Exploring an antibody interface with a thioredoxin family protein

The target, a thioredoxin family protein from Paenibacillus: MNGQVPSDIDLLYLYSPLCGTCNVASRMLDVVEHLLPELRFERLNVNEVPDLAQAYQVESVPCLLIWRTIEVKRNQQDLISHNVFVYPQKIYAFHSIPYLYERLRGGGMDDSSR

The starting antibody Fv: VH: QVQLQQSGPGLVKPSGTLSLTCAVSGASILSAFRWSWVRQSPGRGLEWIGGILALGFAFYSPSLKSRVTMSVDQPKNQFSLHLTSVTAADTAVYYCARLTKESAYWGQGTLVTVSS VL: DIQLTQSPSSLSVSVGDRVTITCRASQAINHLLAWYQQKPGKAPKLLLYAASNLSSGVPSRFSGSGSGTDFTLTISSLQPEDFATYYCQHDSDRIFFGGGTKVEIK

Predicted starting complex, target first:
Amino acid sequence: MNGQVPSDIDLLYLYSPLCGTCNVASRMLDVVEHLLPELRFERLNVNEVPDLAQAYQVESVPCLLIWRTIEVKRNQQDLISHNVFVYPQKIYAFHSIPYLYERLRGGGMDDSSR
Amino acid sequence: QVQLQQSGPGLVKPSGTLSLTCAVSGASILSAFRWSWVRQSPGRGLEWIGGILALGFAFYSPSLKSRVTMSVDQPKNQFSLHLTSVTAADTAVYYCARLTKESAYWGQGTLVTVSS
Amino acid sequence: DIQLTQSPSSLSVSVGDRVTITCRASQAINHLLAWYQQKPGKAPKLLLYAASNLSSGVPSRFSGSGSGTDFTLTISSLQPEDFATYYCQHDSDRIFFGGGTKVEIK
Repeated sequence: MNGQVPSDIDLLYLYSPLCGTCNVASRMLDVVEHLLPELRFERLNVNEVPDLAQAYQVESVPCLLIWRTIEVKRNQQDLISHNVFVYPQKIYAFHSIPYLYERLRGGGMDDSSR
Repeated sequence: QVQLQQSGPGLVKPSGTLSLTCAVSGASILSAFRWSWVRQSPGRGLEWIGGILALGFAFYSPSLKSRVTMSVDQPKNQFSLHLTSVTAADTAVYYCARLTKESAYWGQGTLVTVSS
Repeated sequence: DIQLTQSPSSLSVSVGDRVTITCRASQAINHLLAWYQQKPGKAPKLLLYAASNLSSGVPSRFSGSGSGTDFTLTISSLQPEDFATYYCQHDSDRIFFGGGTKVEIK
């Protein structure tokens, strides 16, 4: 499970309906998802999947699990490729849309919770 | 190419359990985020029943949650639907499916009739 | 829960007609709205995803648009093989389907 890279998603966002910061994060991710159509987003209410949260050691919500990010090579005509993480990176801090955008474009290795 | 083949009985007695299995070929069942069951009855259209995530985590439609379970059989590359306490309202064509944001793969469909 | 309301529920049209089908969400949704075509006795076939993107092998006469609560599927010049029922679908933590629009020969 944790050592498997899913073939048909890149990102999994975990939230709770009663979490106010989750609503803000969700709106940010709506924009980011539109800006990065190369990445496949899925979203789950963490309360419906507690075993999944436990398996990936999700400590709080909102949480974004990242298996793949986009890497854009030098020169504007470079091919787009993916950075792949066998164990998903986790983001708990949803600072801004530009922050999330840059993390998902080859900058996001690990969310230090800071 | 991913292909889904359904099996299971097409006739179920009222108050019984509807049980269907979906065999997946062309990809590992573990490689997909979610495998879904969808049903379609005359006049009601398409209804998502629920989905099973890779390695057995399941998520169900709230209206059916109390009566539905789903499971994965990794060695056989299959996933299954069980719906208990069925009534005539559960008569429908049942589909297994892999529904992603950019693609859809459907089983052939199984008409399940709930009749005494 | 999100409800998707399609209109009209049915259409009687002729080959060559421009067809427009609408899907209205009960609350604003992101761009993840798909359109499916279903012919009798067959599983649904994906036509469009993410509101406006054509699925592989789908003719360019099919197009989609919309955002927020209002989405449309357009067939610019109906062909004989396009008589079918069309469904919209939204994908979030759950999958929601519209009630369908049956496109029939006039």

The site spans the target's N-terminal loop around Ser7 and Asp8, strand residues including Leu12, Glu42 and Leu44, and a helical stretch around Glu48 and Leu52. It mixes acidic and hydrophobic side chains. Antibody residues carry a VH or VL label and are numbered sequentially along each chain; unlabelled residues belong to the target.

Every structure and binding outcome here comes from computation, not experiment. Each round mutates the working design, the best so far, and is compared with it.

Problem: In CDR-L3, VL Asp91 sits near the like-charged Glu42, while VL Asp93 hydrogen-bonds to Tyr15 and touches Leu44. What does VL Asp91→Tyr/Asp93→Ser do?

Solution: The modelled interaction gets much stronger, and both mutations enter the working design. VL Tyr91 packs against Glu42 and hydrogen-bonds to it, while VL Ser93 keeps Leu44 and bonds to the Asn45 backbone. VL Arg94 replaces VH Lys65 as the salt-bridge partner of Glu48. Removing negative charge beside an acidic surface probably helps, though neither mutation is tested alone.

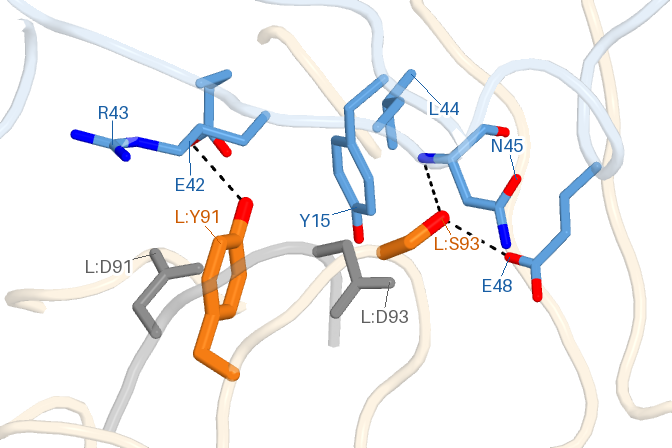
VL Asp91→Tyr/Asp93→Ser near Tyr15, Glu42, Leu44 and Asn45, with old side chains gray, new ones orange and target residues blue. Each close-up shows one of several predicted models, with close polar atoms joined by dashes; the text counts only contacts that most of the models share.

Problem: VH Phe57, in CDR-H2, lies against Asp51, Leu52 and Ala55. How does VH Phe57→Leu fare?

Solution: It is expected to reduce affinity sharply, so the phenylalanine stays. Leucine reaches Asp51 and Leu52 but not Ala55, and nearby VH Leu55 loses Pro6 and Trp67. The loop may sit differently, though these contacts alone do not establish the cause.

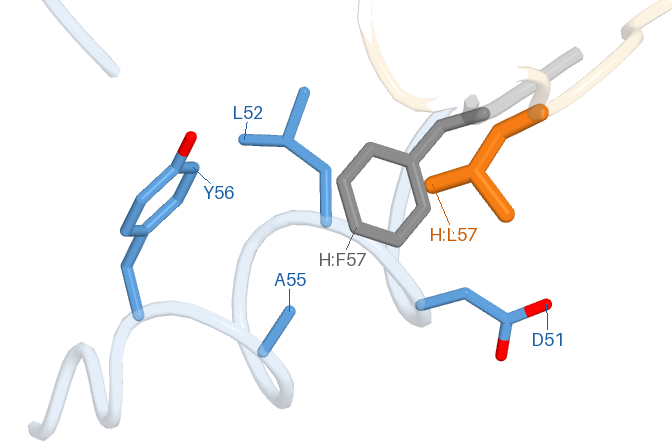
VH Phe57→Leu beside Asp51, Leu52 and Ala55.

Problem: VH Phe33, in CDR-H1, contacts Ile9, Leu12, Glu42 and Leu44, and its backbone bonds to Asp8. VH Lys101, in CDR-H3, pairs with Glu33 and bonds to the Phe41 backbone. What follows from VH Phe33→Leu/Lys101→Leu?

Solution: Predicted binding becomes far weaker, and the pair is dropped. The antibody can no longer be placed reliably, so there are no new contacts to read. Losing a central ring and a complementary charge together is a plausible cause, with the share of each unknown.

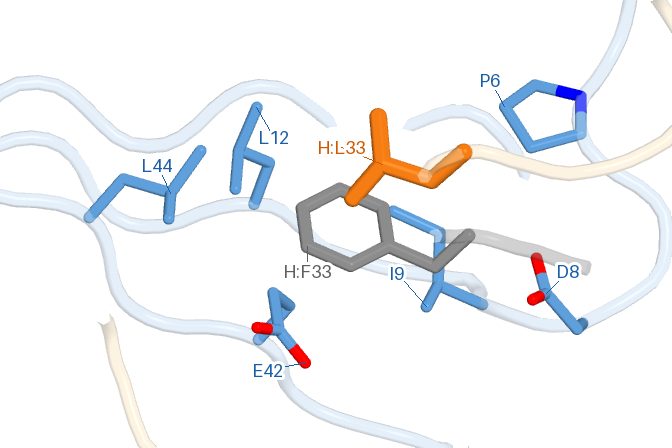
VH Phe33→Leu with Asp8, Ile9, Leu12, Glu42 and Leu44.

Problem: VH Ala54, in CDR-H2, has no consistent contact with the target. What happens with VH Ala54→Leu?

Solution: This mutation is expected to enhance affinity greatly and is carried forward. The leucine packs against Pro6 and Trp67, taking over from VH Leu55, which moves to Tyr56. The longer side chain seems to cover hydrophobic surface that alanine cannot reach, letting the loop engage a wider patch.

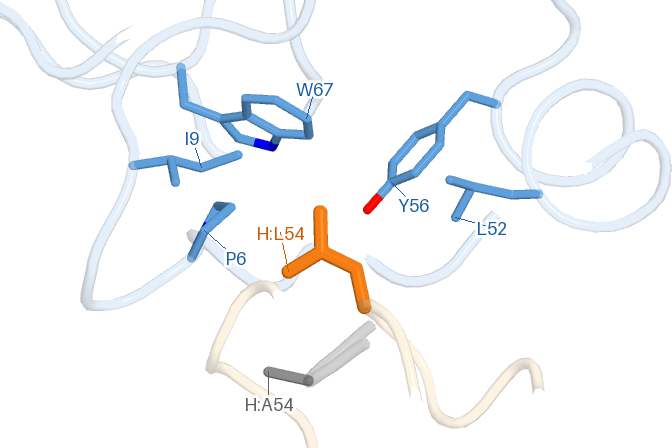
VH Ala54→Leu among Pro6, Ile9, Tyr56 and Trp67.

Problem: VH Ser28, in CDR-H1, makes no lasting contact, while VH Phe59, in CDR-H2, rests on Glu48 and Val49. What comes of VH Ser28→Ala/Phe59→Ile?

Solution: The modelled interaction gets stronger, and the working design takes both. VH Ala28 still contacts nothing, VH Ile59 touches only Glu48, and VH Ser31 adds a side-chain hydrogen bond to Ser7. A subtle improvement in fit is possible, but the gain cannot be assigned to either mutation.

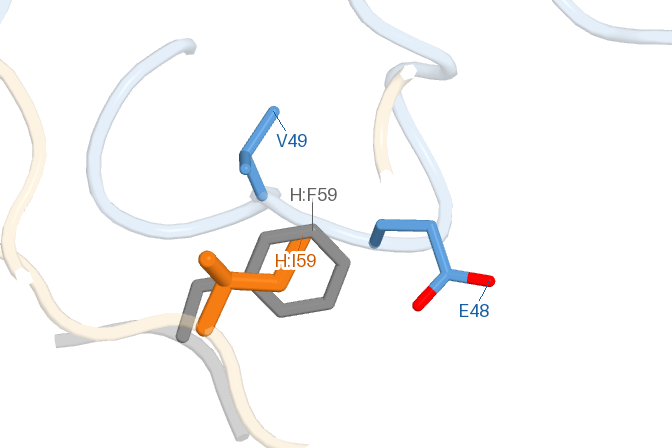
VH Phe59→Ile next to Glu48 and Val49.

Problem: VH Leu30, in CDR-H1, only grazes Gln4. Does VH Leu30→Met make a difference?

Solution: Predicted affinity is essentially unchanged, and leucine is retained. Methionine brushes Gln4 just as lightly, suggesting that this position is too peripheral for the swap to matter.

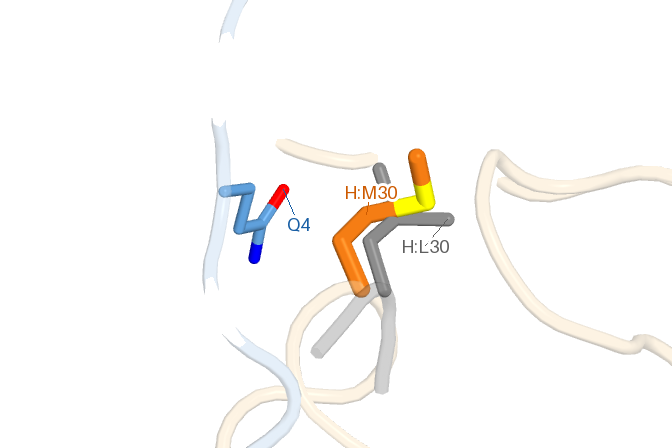
VH Leu30→Met near Gln4.

Problem: VL Arg94, in CDR-L3, forms a salt bridge with Glu48. What does reversing the charge with VL Arg94→Glu do?

Solution: The modelled interaction holds about steady, and arginine stays. The glutamate touches Glu48 despite their like charges, while VL Ser93 gains contact with Asn45 and a hydrogen bond to Glu48, and VH Ile59 reaches Val49. These additions may compensate, or the salt bridge may contribute little.

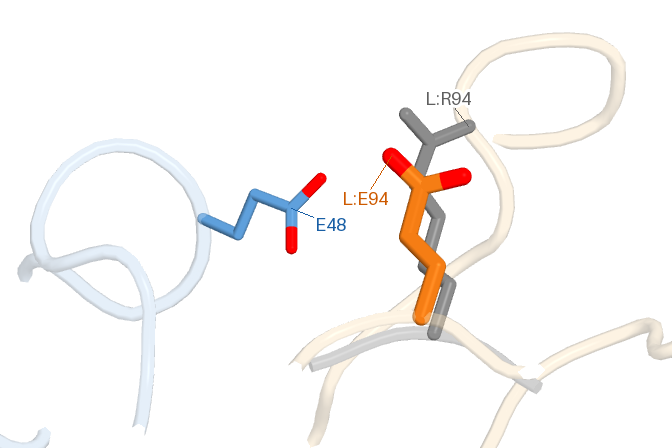
VL Arg94→Glu beside Glu48.

Problem: VH Leu53, in CDR-H2, touches Leu52, and VH Arg98, in CDR-H3, pairs with Asp8. How does the design respond to VH Leu53→Tyr/Arg98→Gly?

Solution: Affinity is expected to fall steeply, so neither is kept. The tyrosine lies against Leu44, the Asp8 salt bridge disappears, and VH Ser31 loses its hydrogen bonds to Ser7. VH Arg34 gains a salt bridge to Glu42, and VH Leu54 reaches Ile9 and Leu12. Those gains apparently cannot offset a loosened hold on the N-terminal loop, which either mutation could cause.

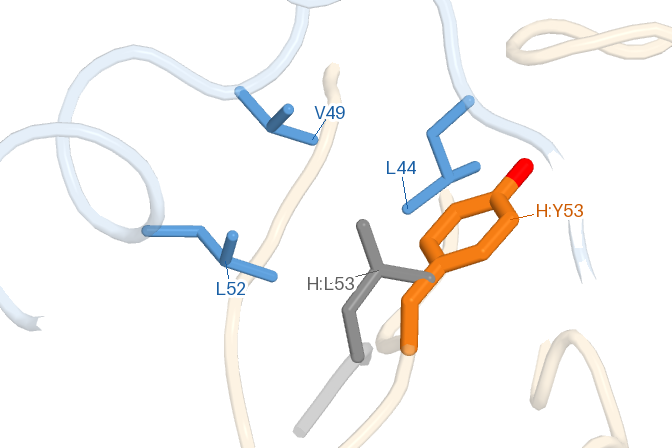
VH Leu53→Tyr with Leu44, Val49 and Leu52.

Problem: VH Leu53 therefore still rests on Leu52. What about its isomer, through VH Leu53→Ile?

Solution: There is no appreciable change in predicted affinity, and the working design stands. Isoleucine contacts Val49 instead, while VH Leu55 picks up Asn2 and Leu52. A similarly sized aliphatic residue seems simply to redistribute the packing.

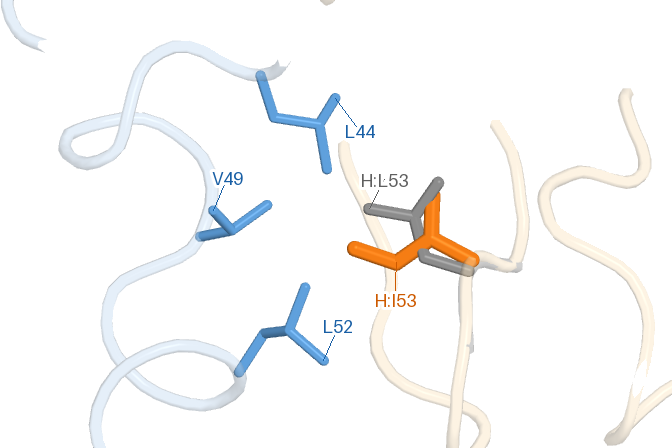
VH Leu53→Ile near Leu44, Val49 and Leu52.

Problem: VH Ala32, in CDR-H1, skims Ser7 and Asp8, and VL Ser92, in CDR-L3, skims Tyr15. What is the effect of VH Ala32→Leu/VL Ser92→Gly?

Solution: Modelled binding stays about level, and the pair is not adopted. VH Leu32 packs against Asp8, VL Gly92 has no stable contact, and VH Ser31 loses its side-chain bond to Ser7. With a few contacts added elsewhere, small gains and losses may cancel.

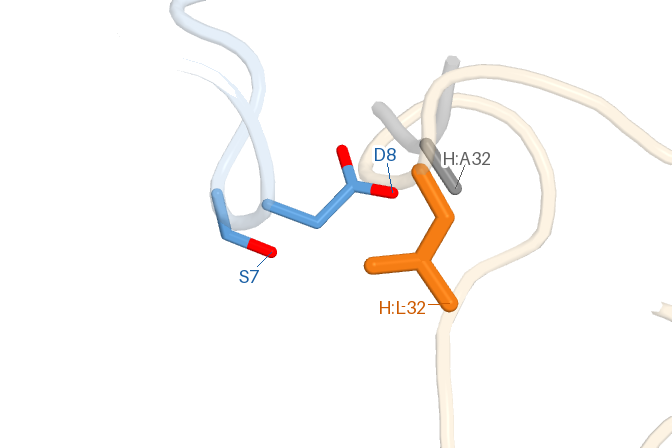
VH Ala32→Leu beside Ser7 and Asp8.

Problem: VH Arg34, in CDR-H1, lightly touches Leu44, while VH Leu53 contacts Leu52. Where does VH Arg34→Phe/Leu53→Phe lead?

Solution: The modelled interaction gets much weaker, and both are discarded. VH Phe34 finds no steady partner, VH Phe53 turns to Leu44, and VH Ser31 loses part of its bonding to Ser7. The echo of the tyrosine round suggests that a ring at VH 53 disturbs the fit, although removing a positive charge near an acidic surface could matter in both cases.

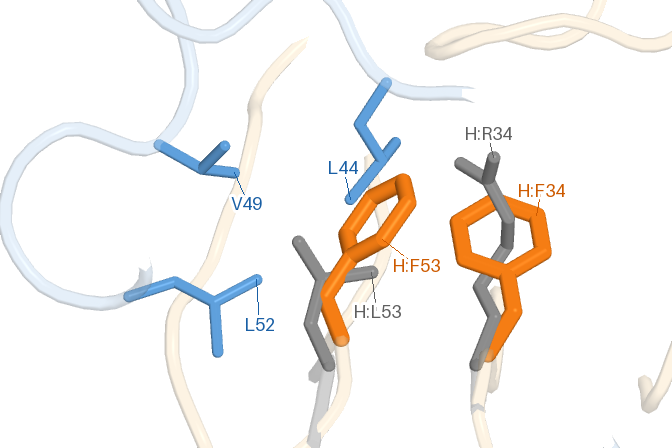
VH Arg34→Phe/Leu53→Phe with Leu44, Val49 and Leu52.

Problem: VH Leu30 sits at the edge by Gln4, and VH Leu55, in CDR-H2, packs against Tyr56. What does VH Leu30→Ser/Leu55→Phe bring?

Solution: Expected affinity is much the same, so both leucines remain. VH Ser30 makes no regular contact, and VH Phe55 trades Tyr56 for Gln4, Val5 and Pro6, while VH Leu53 loses Leu52. The ring appears to find an alternative surface of similar value.

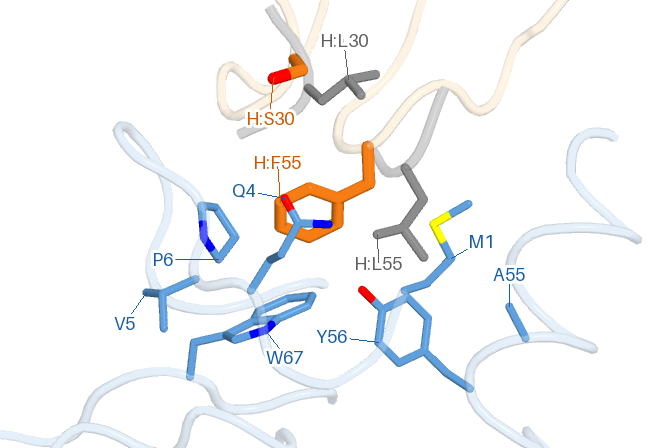
VH Leu30→Ser/Leu55→Phe near Gln4, Val5, Pro6 and Tyr56.

Problem: With VH Leu55 still on Tyr56, how does the more flexible side chain of VH Leu55→Met compare?

Solution: The prediction shows no real difference, and the mutation is left out. Methionine keeps Tyr56 and also reaches Met1. Chain ends are often mobile, which may be why the extra contact adds little.

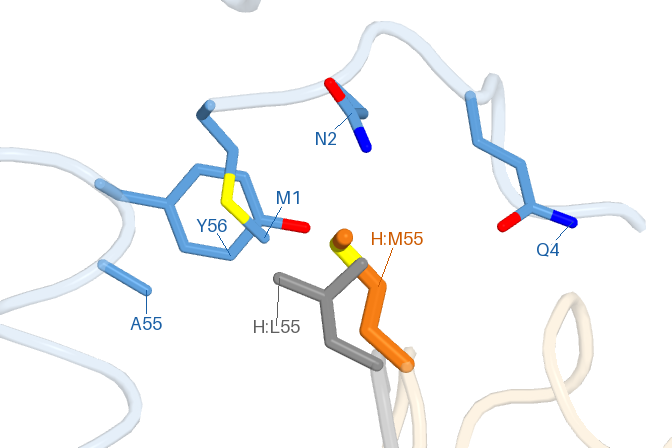
VH Leu55→Met with Met1 and Tyr56.

Problem: VH Ile59 lies against the acidic Glu48. What happens with the positive charge of VH Ile59→Lys?

Solution: The change is expected to reduce affinity, and isoleucine keeps its place. Lysine touches Glu48 but forms no salt bridge. It may pay the cost of bringing a charge into the interface without gaining a partner.

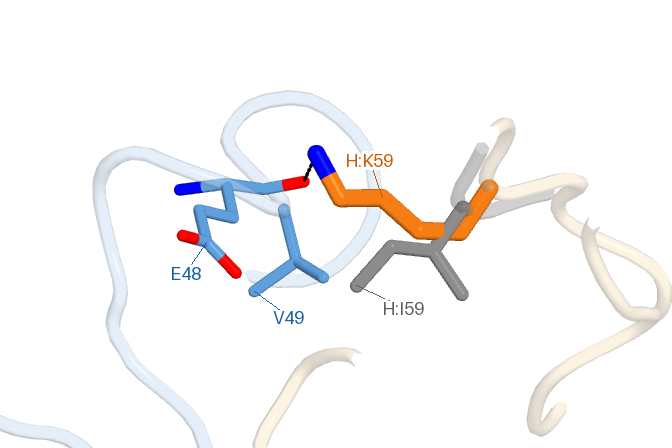
VH Ile59→Lys beside Glu48 and Val49.

Problem: VH Leu55 contacts Tyr56, and VH Ile59 contacts Glu48. How does VH Leu55→Thr/Ile59→Leu turn out?

Solution: A large drop in modelled binding rules the pair out. VH Thr55 still touches Tyr56, but VH Leu59 only grazes Glu48 and Val49. VL Asn30 gains a hydrogen bond to Asp30. Less hydrophobic bulk at VH 55, a poorer shape at VH 59, or both could be responsible.

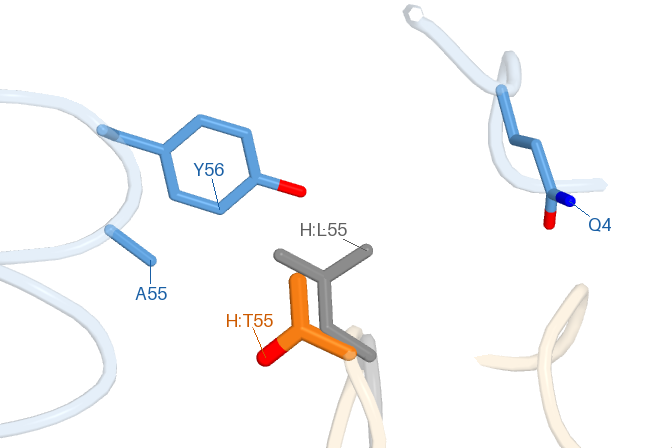
VH Leu55→Thr near Gln4, Ala55 and Tyr56.

Problem: VH Phe57 continues to cover Asp51, Leu52 and Ala55. What is the result of VH Phe57→Val?

Solution: Predicted affinity holds roughly constant, and phenylalanine is retained. Valine keeps Asp51 and Leu52, while VH Ile59 gains Val49 and VH Leu53 loses Leu52. Valine misses Ala55 just as leucine did, so that loss cannot by itself explain the earlier drop. The working design has changed since then, and the contacts leave the difference unresolved.

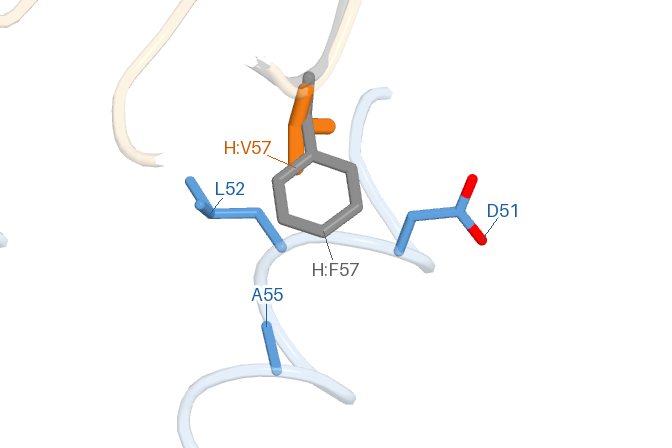
VH Phe57→Val with Asp51, Leu52 and Ala55.

Problem: VH Phe33 spans Ile9, Leu12, Glu42 and Leu44, and VH Leu54 covers Pro6 and Trp67. What does VH Phe33→Leu/Leu54→Ala do?

Solution: The modelled interaction weakens greatly, and the pair is rejected. VH Leu33 keeps Ile9, Glu42 and the backbone bond to Asp8 but misses Leu12 and Leu44, while VH Ala54 loses touch with the target. Undoing the earlier gain at VH 54 probably accounts for some of the drop, so the ring's own contribution remains uncertain.

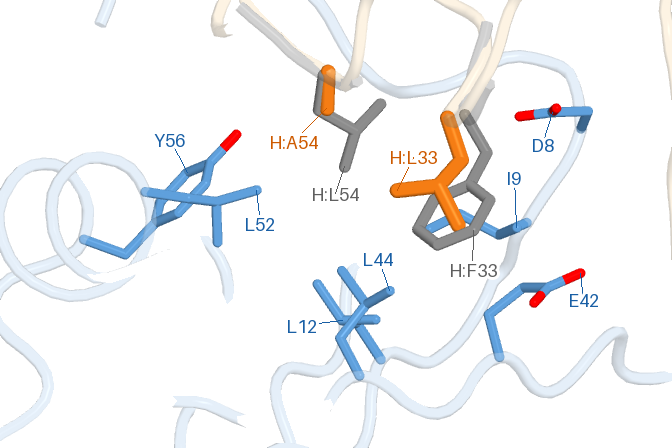
VH Phe33→Leu/Leu54→Ala among Ile9, Leu12, Glu42, Leu44 and Tyr56.

Problem: VH Arg34 brushes Leu44, and VH Phe57 sits on Asp51, Leu52 and Ala55. What follows from VH Arg34→Pro/Phe57→Thr?

Solution: Together they are expected to reduce affinity substantially, and neither is kept. VH Pro34 has no steady contact, and VH Thr57 only skims Val49 and Leu52. VH Phe33 loses Leu12 and its backbone bond to Asp8. Proline may distort CDR-H1, and the polar threonine may cover the helix poorly.

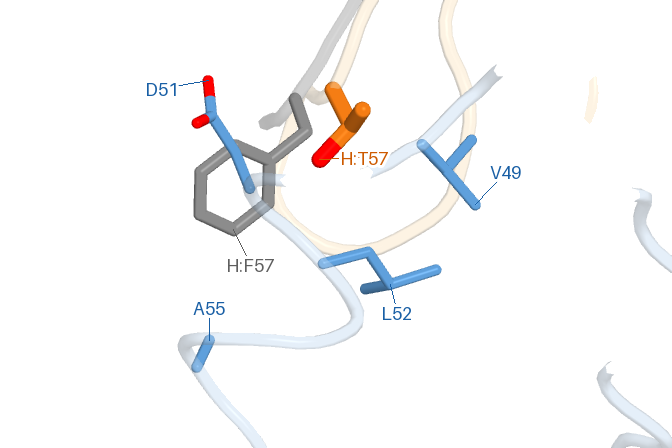
VH Phe57→Thr near Val49, Asp51, Leu52 and Ala55.

The best design carries VH Ser28→Ala/Ala54→Leu/Phe59→Ile and VL Asp91→Tyr/Asp93→Ser. Its interface is confidently modelled, and it is predicted to bind far more strongly than the starting Fv.

Its sequence: VH: QVQLQQSGPGLVKPSGTLSLTCAVSGAAILSAFRWSWVRQSPGRGLEWIGGILLLGFAIYSPSLKSRVTMSVDQPKNQFSLHLTSVTAADTAVYYCARLTKESAYWGQGTLVTVSS VL: DIQLTQSPSSLSVSVGDRVTITCRASQAINHLLAWYQQKPGKAPKLLLYAASNLSSGVPSRFSGSGSGTDFTLTISSLQPEDFATYYCQHYSSRIFFGGGTKVEIK

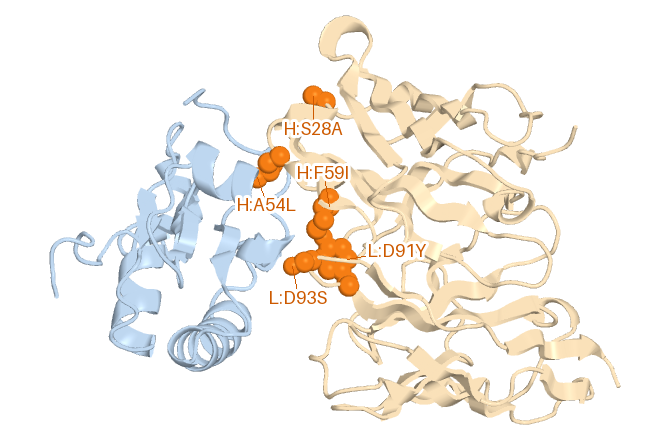
The final complex, with the target pale blue, the antibody pale orange and side chains that differ from the start as orange spheres.

For this target, the predictions favor hydrophobic packing supported by well-placed polar contacts. The clearest single preference is leucine at VH 54, against Pro6 and Trp67. Around it, they favor phenylalanine at VH 33 over Ile9, Leu12 and Leu44, leucine or isoleucine at VH 53, a sizeable hydrophobic residue at VH 55, phenylalanine or valine at VH 57, and isoleucine at VH 59.

On the polar side, the favored design has neutral hydrogen-bonding residues at VL 91 and VL 93, facing Glu42 and Asn45. It also keeps VH Ser31 on Ser7, VH Arg98 on Asp8 and VH Lys101 on Glu33, although none is tested alone. The salt bridge from VL Arg94 to Glu48 appears dispensable.

The predictions argue against the aspartate pair at VL 91 and VL 93, lysine at VH 59 and, in the background tested, leucine at VH 57. With less certainty, because the evidence comes from paired mutations, they also disfavor rings at VH 53, threonine at VH 55 or VH 57, and replacing VH Arg34.